# Redesigning a minibinder for a CMP/dCMP-type deaminase

The binder covers a surface of its target, a CMP/dCMP-type deaminase domain-containing protein, that comprises one face of a helix, a neighboring strand and the surrounding loops. The starting design, an 86-residue minibinder, lays its second helix against the target helix and runs a long loop beside the strand. All structures and binding effects described here are computed, not measured.

Target sequence: MITKNKPRIDKVNYYLDIAETVLERCTCLRRKFGAVIVKNDEIISTGYAGAPRGRKNCNELGYCAREKMQIPRGERYEMCRSVHAEQNAIISAARRDLIDSTLYLVGKEAIDDSYVKNANPCILCKRFILNAGIKEVIIRKDKNNYEVINTKTYIDNDESLDEKFGY

Starting binder sequence: NRDERILRRLLRRLERAEREGDPEDARRAFDLLVVRLALALAARNGLDHSFGFNARDPRAWEYAIEHGPRSPVFQRAARRQLRRRQ

Structure prediction before any mutation:
């Protein structure tokens, strides 16, 4: 008797669905991001993008500061007031639990709720991901499809040497 | 409201999965419940995105026991998790 695969949701899509639930709380008026960190089939932490603790969120202000300053998309991301979903997930976990873990990331456009097509971590978040010891980053492309990234590629492809700013 | 409807639906899913002996579906419903409860707690205390759910933190389970659904199924699952962390 062959034990067949259970008609179960793919485990990766299961954790991406949780990250997508987390992003429902995101306060950015442009793009919503949610992150879940998992190790040994346990949720180590969650995080979504929002203003630092104690500051008003952008949805409370009613405007995006970058847009008000007319900063072009893809530039000067240090001018965004938000702490990223990845960063909030990392700071919410015990350091030992982050080593060799997997980070699940989902991004959605606030205007039409479509998935952000290239929802890669920014250059700053990649540094946090490396120093946290996170082994993999998994990014949702659409409801059923995702990209699996070994973080060794972040070491090998050092974008800080590429004479580009932003993403 | 919508959040309350979702929580009730997830609780019924958890209770059904337990009754029918489906531990994977029970786990999935339970995880979604606890994540949503933790996010609601953080929001209520002004800790929103600066505080995330951590299954290995016994305080996460103490909160779920104190403030979560009174369902015996949910309470047993949350107390089981707390015991695993002590």
């Amino acid at each position: 008797m062959i034990t067949k695969n259970k008609p179960r949701i793919d485990k990766v899509n299961y954790y991406l669905d949780i990250a997508e639930t987390v992003l429902e709380r995101c306060t950015c008026l442009r793009r919503k991001f949610g992150a879940v960190i998992v190790k040994n089939d346990e949720i180590i932490s969650t995080g979504y993008a929002g203003a630092p603790r104690g500051r008003k969120n952008c949805n409370e202000l009613g405007y995006c500061a970058r847009e008000k300053m007319q900063i072009p998309r893809g530039e000067r991301y240090e001018m965004c007031r938000s702490v990223h979903a990845e960063q909030n997930a990392i700071i919410s976990a015990a350091r030992r639990d982050l080593i060799d873990s997997t980070l699940y990331l989902v991004g959605k456009e606030a205007i039409d709720d479509s998935y952000v097509k290239n929802a890669n971590p920014c250059i700053l978040c990649k540094r946090f991901i490396l120093n946290a010891g996170i082994k993999e980053v998994i990014i949702r492309k659409d409801k059923n499809n995702y990209e699996v990234i070994n973080t060794k590629t972040y070491i090998d492809n050092d974008e800080s040497l590429d004479e580009k700013f932003g993403y | 409201n919508r959040d309350e409807r979702i929580l009730r639906r997830l609780l019924r899913r958890l209770e059904r999965a337990e009754r029918e002996g489906d531990p994977e579906d029970a786990r999935r419903a339970f995880d979604l419940l606890v994540v949503r409860l933790a996010l609601a707690l953080a929001a209520r205390n002004g800790l929103d995105h600066s505080f995330g759910f951590n299954a290995r933190d016994p305080r996460a389970w103490e909160y779920a026991i104190e403030h979560g659904p009174r369902s015996p199924v949910f309470q047993r699952a949350a107390r089981r998790q707390l015991r695993r962390r002590q």

Each trial makes one mutation in the reference, the best design so far, which is initially the starting binder.

## Trial 1: arginine 28 to glutamate

For binding to the target, arginine 28 to glutamate is predicted to be neutral. Either side chain at this position in the second helix rests against target Tyr14. Arg28 has no charged partner in this structure, which may explain why reversal is tolerated. The reference is unchanged.

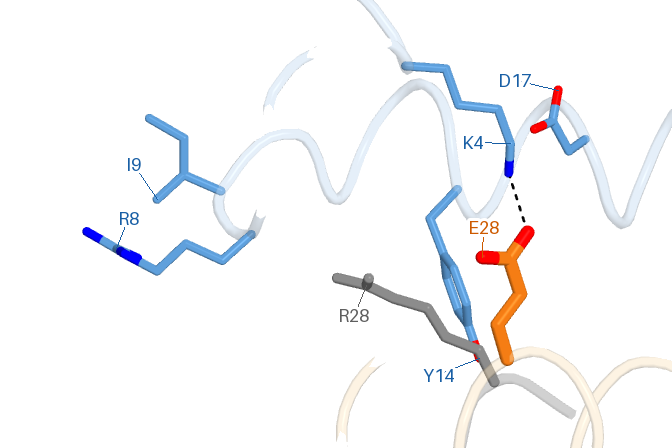
Arginine 28 to glutamate, with the old side chain in gray, the new one in orange, and target residues including Ile9, Tyr14 and Asp17 in blue. Dashes in these pictures mark polar contacts in a single prediction; a bond that most other predictions lack is treated as absent in the text.

## Trial 2: phenylalanine 53 to histidine

The phenylalanine 53 to histidine form is expected to perform on a par with the reference. Both rings pack against target Ile43 from the binder's long loop. One of two hydrogen bonds to target Thr46 disappears, as does the bond from binder Gly52 to target Ser92, apparently at little cost. Phe53 stays.

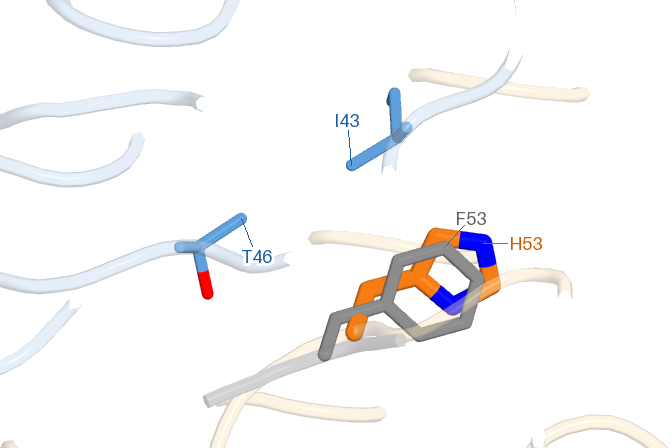
Phenylalanine 53 to histidine, beside target Ile43 and Thr46.

## Trial 3: glutamate 24 to phenylalanine

With glutamate 24 to phenylalanine, the predicted affinity rises. The binder's Glu24, in the second helix, only grazes target Arg8, whereas the ring packs against both Arg8 and Ile9. Covering isoleucine and the hydrocarbon stem of arginine plausibly outweighs the loss of the Gly52 bond to target Ser92. This design becomes the reference.

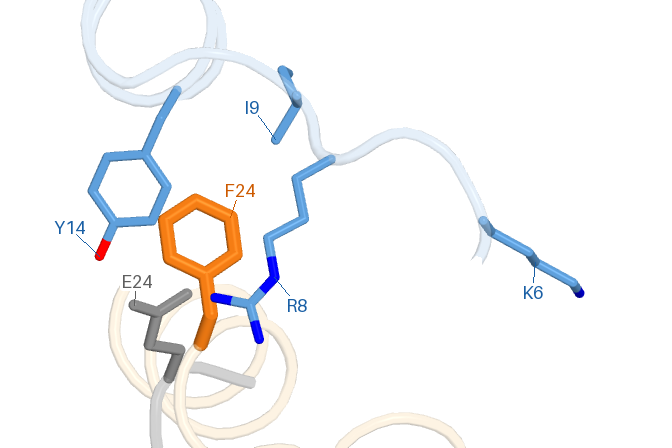
Glutamate 24 to phenylalanine, near target Arg8, Ile9 and Tyr14.

## Trial 4: arginine 28 to glutamate, with Phe24 present

Under arginine 28 to glutamate, modelled affinity goes down. In the new reference, Arg28 touches target Ile9 and Tyr14 and forms a salt bridge with Asp17. Glutamate keeps only the Tyr14 packing and places its negative charge near Asp17. A mutation tolerated earlier thus seems to become costly once the arginine has a partner, and Arg28 is retained.

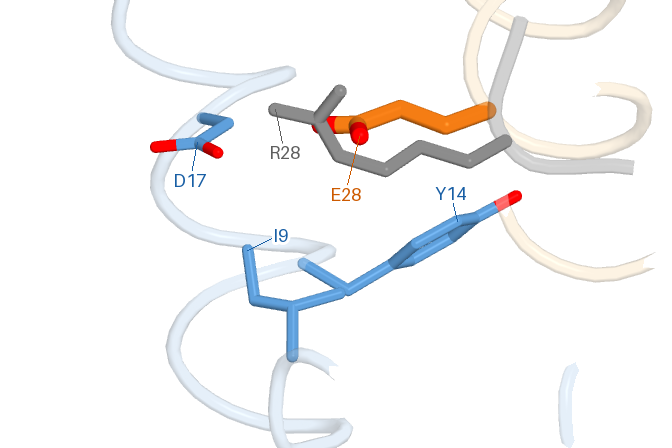
Arginine 28 to glutamate, with target Ile9, Tyr14 and Asp17.

## Trial 5: arginine 56 to glutamine

Arginine 56 to glutamine is computed to be beneficial for binding. This loop residue gives up salt bridges to target Glu42 and Asp97, keeps its packing on Ile44, and gains a hydrogen bond to the Ile43 backbone. Exposed salt bridges often contribute little because water competes for the charges, so a shorter amide may suit the strand better. Contacts also shift elsewhere, leaving the cause uncertain. Gln56 joins Phe24 in the reference.

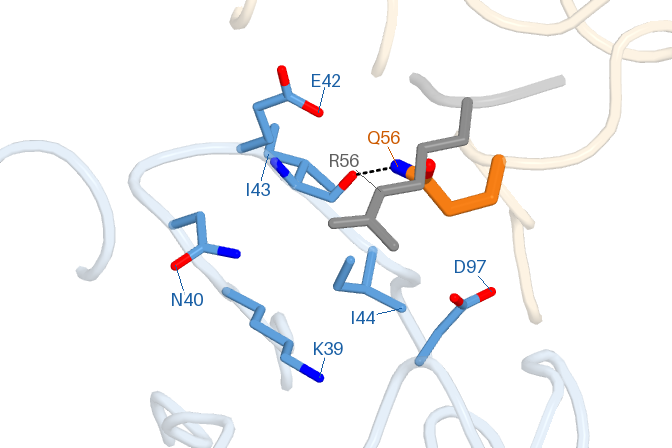
Arginine 56 to glutamine, among target Glu42, Ile43, Ile44 and Asp97.

## Trial 6: phenylalanine 24 to glutamate

The form with phenylalanine 24 returned to glutamate is predicted to perform far worse than the reference. By now the ring contacts target Arg8, Ile9, Lys11 and Tyr14. Glutamate reaches only Arg8, albeit with a salt bridge, and binder residues 27, 28 and 31 each lose a contact with Tyr14. This patch appears to favor broad packing over a single charge pair, and Phe24 remains.

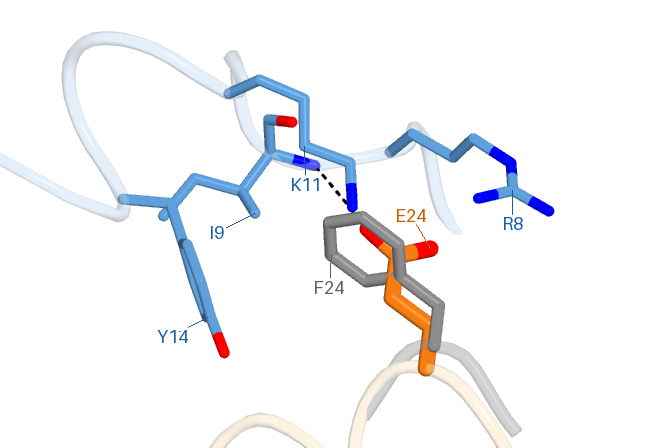
Phenylalanine 24 to glutamate, facing target Arg8, Ile9, Lys11 and Tyr14.

## Trial 7: asparagine 54 to tyrosine

With asparagine 54 to tyrosine, the computed affinity falls. Asn54, in the long loop, hydrogen bonds to the backbone of target Ser92. Tyrosine instead bonds to Asp97 and the Ala94 backbone while packing against Ile44, Ser92 and Ala93. However, binder Ala55 and Gln56 lose their contacts with target Ile43, suggesting that the bulky ring unseats its neighbors. Asn54 is kept.

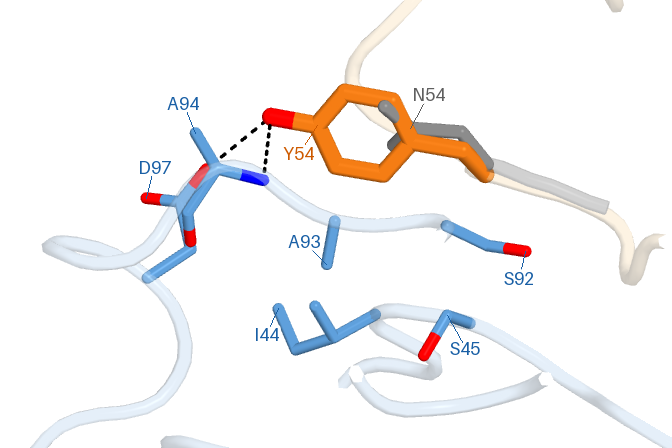
Asparagine 54 to tyrosine, with target Ile44, Ser92, Ala93, Ala94 and Asp97.

## Trial 8: arginine 28 to glutamate, with Phe24 and Gln56 present

Under arginine 28 to glutamate, expected affinity goes down sharply. The salt bridge to target Asp17, the Ile9 packing and a backbone hydrogen bond to Tyr14 all vanish. Binder Phe24 also loses touch with target Ile9 and Tyr14, so the arginine may support the whole cluster. The reference stands.

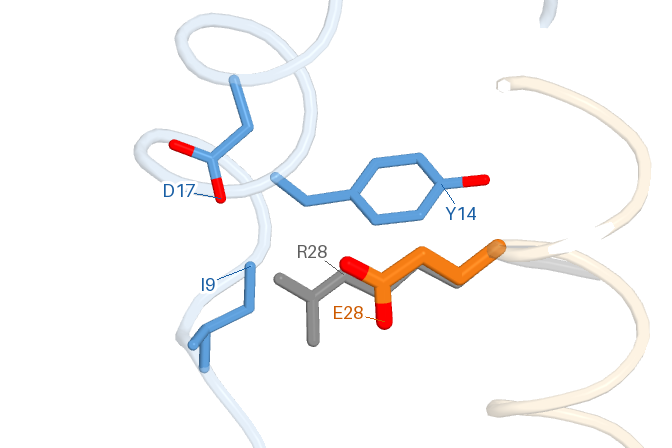
Arginine 28 to glutamate in the Gln56 design, beside target Ile9, Tyr14 and Asp17.

## Trial 9: arginine 28 to leucine

For binding, arginine 28 to leucine is predicted to be strongly detrimental. Leucine preserves the contacts with target Tyr14 and adds Ile18, but loses Ile9 and cannot pair with Asp17. Since an uncharged residue also fares badly, repulsion alone is unlikely to explain the glutamate results. Arg28 stays.

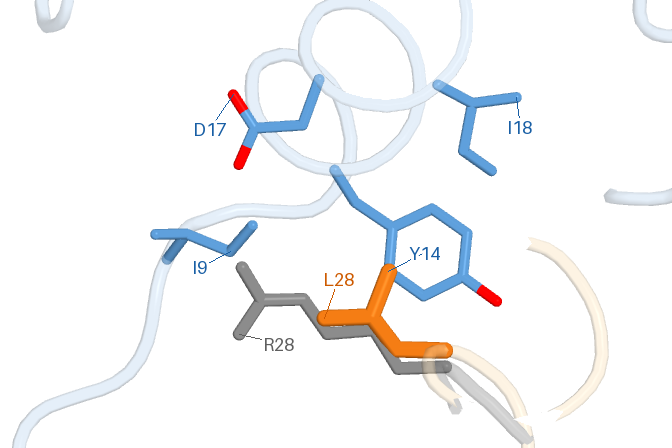
Arginine 28 to leucine, with target Ile9, Tyr14, Asp17 and Ile18.

## Trial 10: aspartate 48 to proline

The aspartate 48 to proline form is expected to bind less well than the reference. Asp48, in the long loop, lies against target Arg53, while proline makes no lasting contact with the target. Binder Arg28 and Asp31 also lose contacts with target Tyr14, perhaps because the rigid proline alters how the binder sits. The mutation is not carried forward.

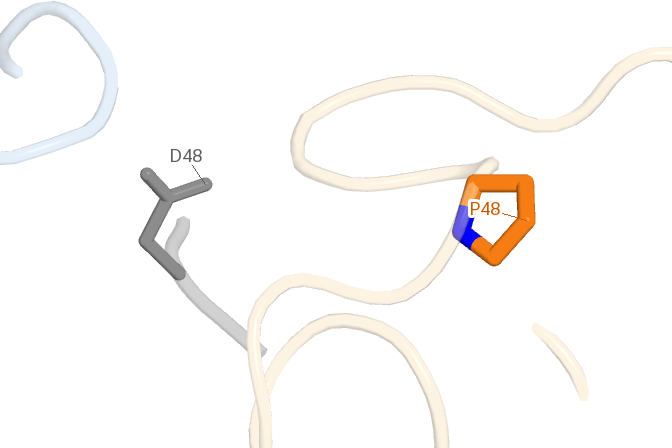
Aspartate 48 to proline, with the old binder superimposed on the new pose and no target residue near enough to draw.

## Trial 11: serine 50 to glycine

With serine 50 to glycine, the predicted affinity rises markedly. The serine's hydrogen bond to target Arg53 gives way to a bond between the backbones of Gly50 and target Tyr48. Binder Asp48 and His49 gain contacts with target Asn57 and Pro52, respectively, although binder Leu39 and Phe51 lose some packing. Glycine allows backbone angles that other residues resist, which probably lets the loop fit more closely. This design becomes the reference.

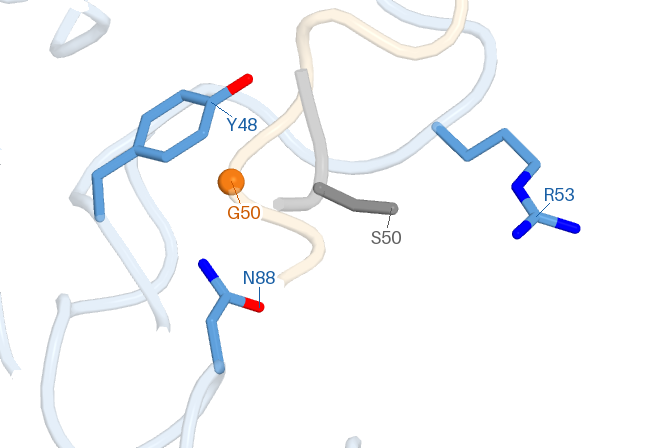
Serine 50 to glycine, near target Tyr48, Arg53 and Asn88.

## Trial 12: arginine 36 to glutamine

Under arginine 36 to glutamine, modelled affinity holds steady. Arg36, in the second helix, packs on target Thr21 and pairs with target Glu24; glutamine instead hydrogen bonds to Thr21. The two polar arrangements seem interchangeable, and the reference is unchanged.

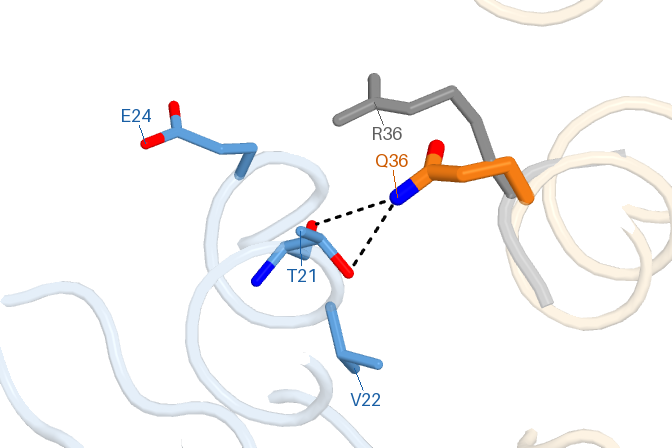
Arginine 36 to glutamine, opposite target Thr21, Val22 and Glu24.

## Trial 13: aspartate 31 to leucine

Aspartate 31 to leucine is computed to be highly detrimental to binding. Leucine at this helical position keeps the packing on target Tyr14 and Ile43 and adds Ile18, but cannot reproduce the aspartate's hydrogen bond to Tyr14. Binder Arg27 and Arg28 lose contacts too. The polar bond may help align the helix, and Asp31 is retained.

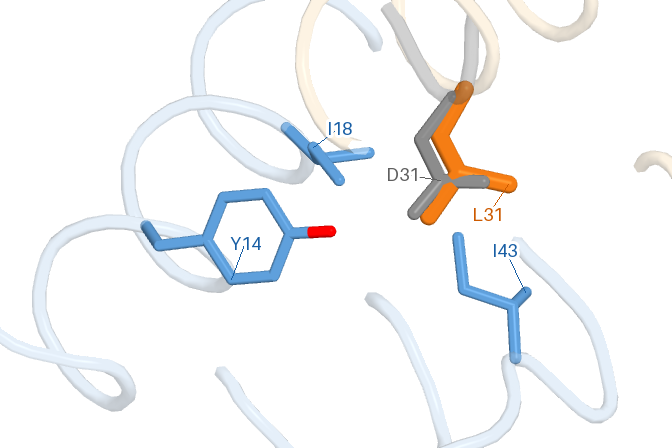
Aspartate 31 to leucine, among target Tyr14, Ile18 and Ile43.

## Trial 14: arginine 28 to valine

The arginine 28 to valine form is predicted to perform much worse than the reference. Valine touches only target Tyr14, giving up Ile9, the Asp17 salt bridge and the backbone hydrogen bond. As with leucine, the missing reach and charge are likely causes, perhaps compounded by valine's low helix propensity. Arg28 remains.

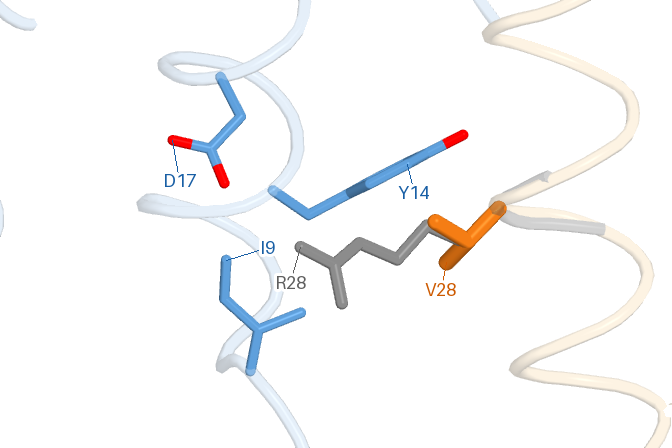
Arginine 28 to valine, with target Ile9, Tyr14 and Asp17.

## Trial 15: arginine 27 to asparagine

With arginine 27 to asparagine, the expected affinity falls steeply. From the second helix, Arg27 hydrogen bonds to target Tyr15 and engages Asp41 through both a salt bridge and a bond to its backbone. The shorter asparagine keeps only a backbone bond to target Tyr14. Removing the like charge near target Lys11 apparently offers little compensation, and the reference stands.

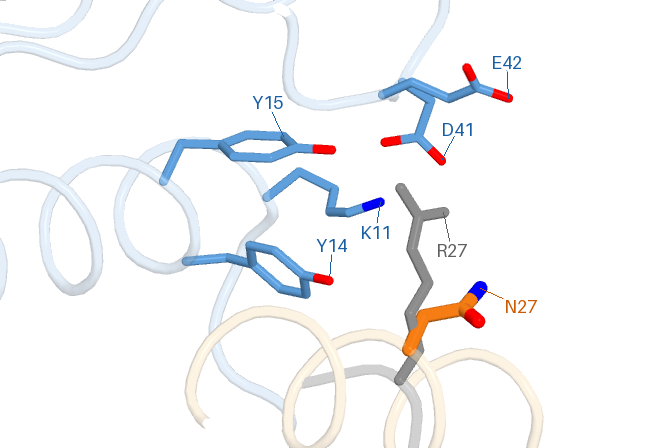
Arginine 27 to asparagine, near target Lys11, Tyr14, Tyr15 and Asp41.

## The resulting design

The best design is that of trial 11, which combines glutamate 24 to phenylalanine, arginine 56 to glutamine and serine 50 to glycine. It is predicted to bind far better than the starting binder, with a confidently modelled interface.

Final binder sequence: NRDERILRRLLRRLERAEREGDPFDARRAFDLLVVRLALALAARNGLDHGFGFNAQDPRAWEYAIEHGPRSPVFQRAARRQLRRRQ

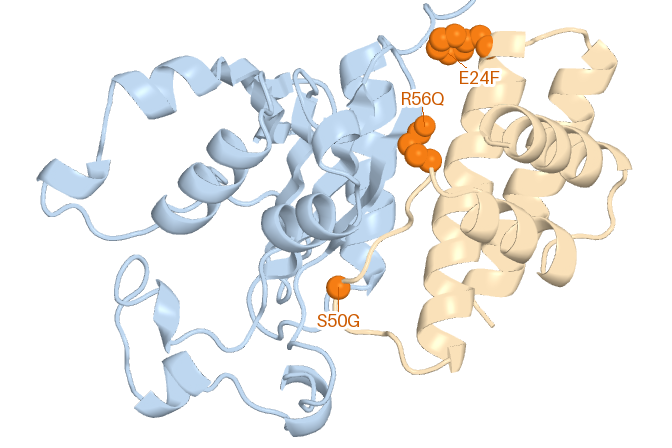
The final complex, with the target in pale blue, the binder in pale orange, and the side chains that differ from the start as orange spheres.

## What the target wants from a binder

Around target Tyr14, the predictions favor a cluster of four binder residues: an aromatic ring at 24 covering Arg8 and Ile9, an arginine at 27 reaching Tyr15 and Asp41, another at 28 pairing with Asp17, and an aspartate at 31 bonding to Tyr14. Binder Leu32, Val35 and Leu39 add nonpolar contacts along the target helix, although they are not varied here.

In the binder's loop, the predictions favor residues that accommodate hydrogen bonds to the target backbone: glycine at 50, asparagine at 54 and glutamine at 56. Position 36 tolerates glutamine, and position 53 tolerates histidine.

The changes to avoid, by these predictions, are glutamate at 24, shorter side chains lacking positive charge at 27 or 28 once the cluster has formed, leucine at 31, proline at 48 and a bulky tyrosine at 54.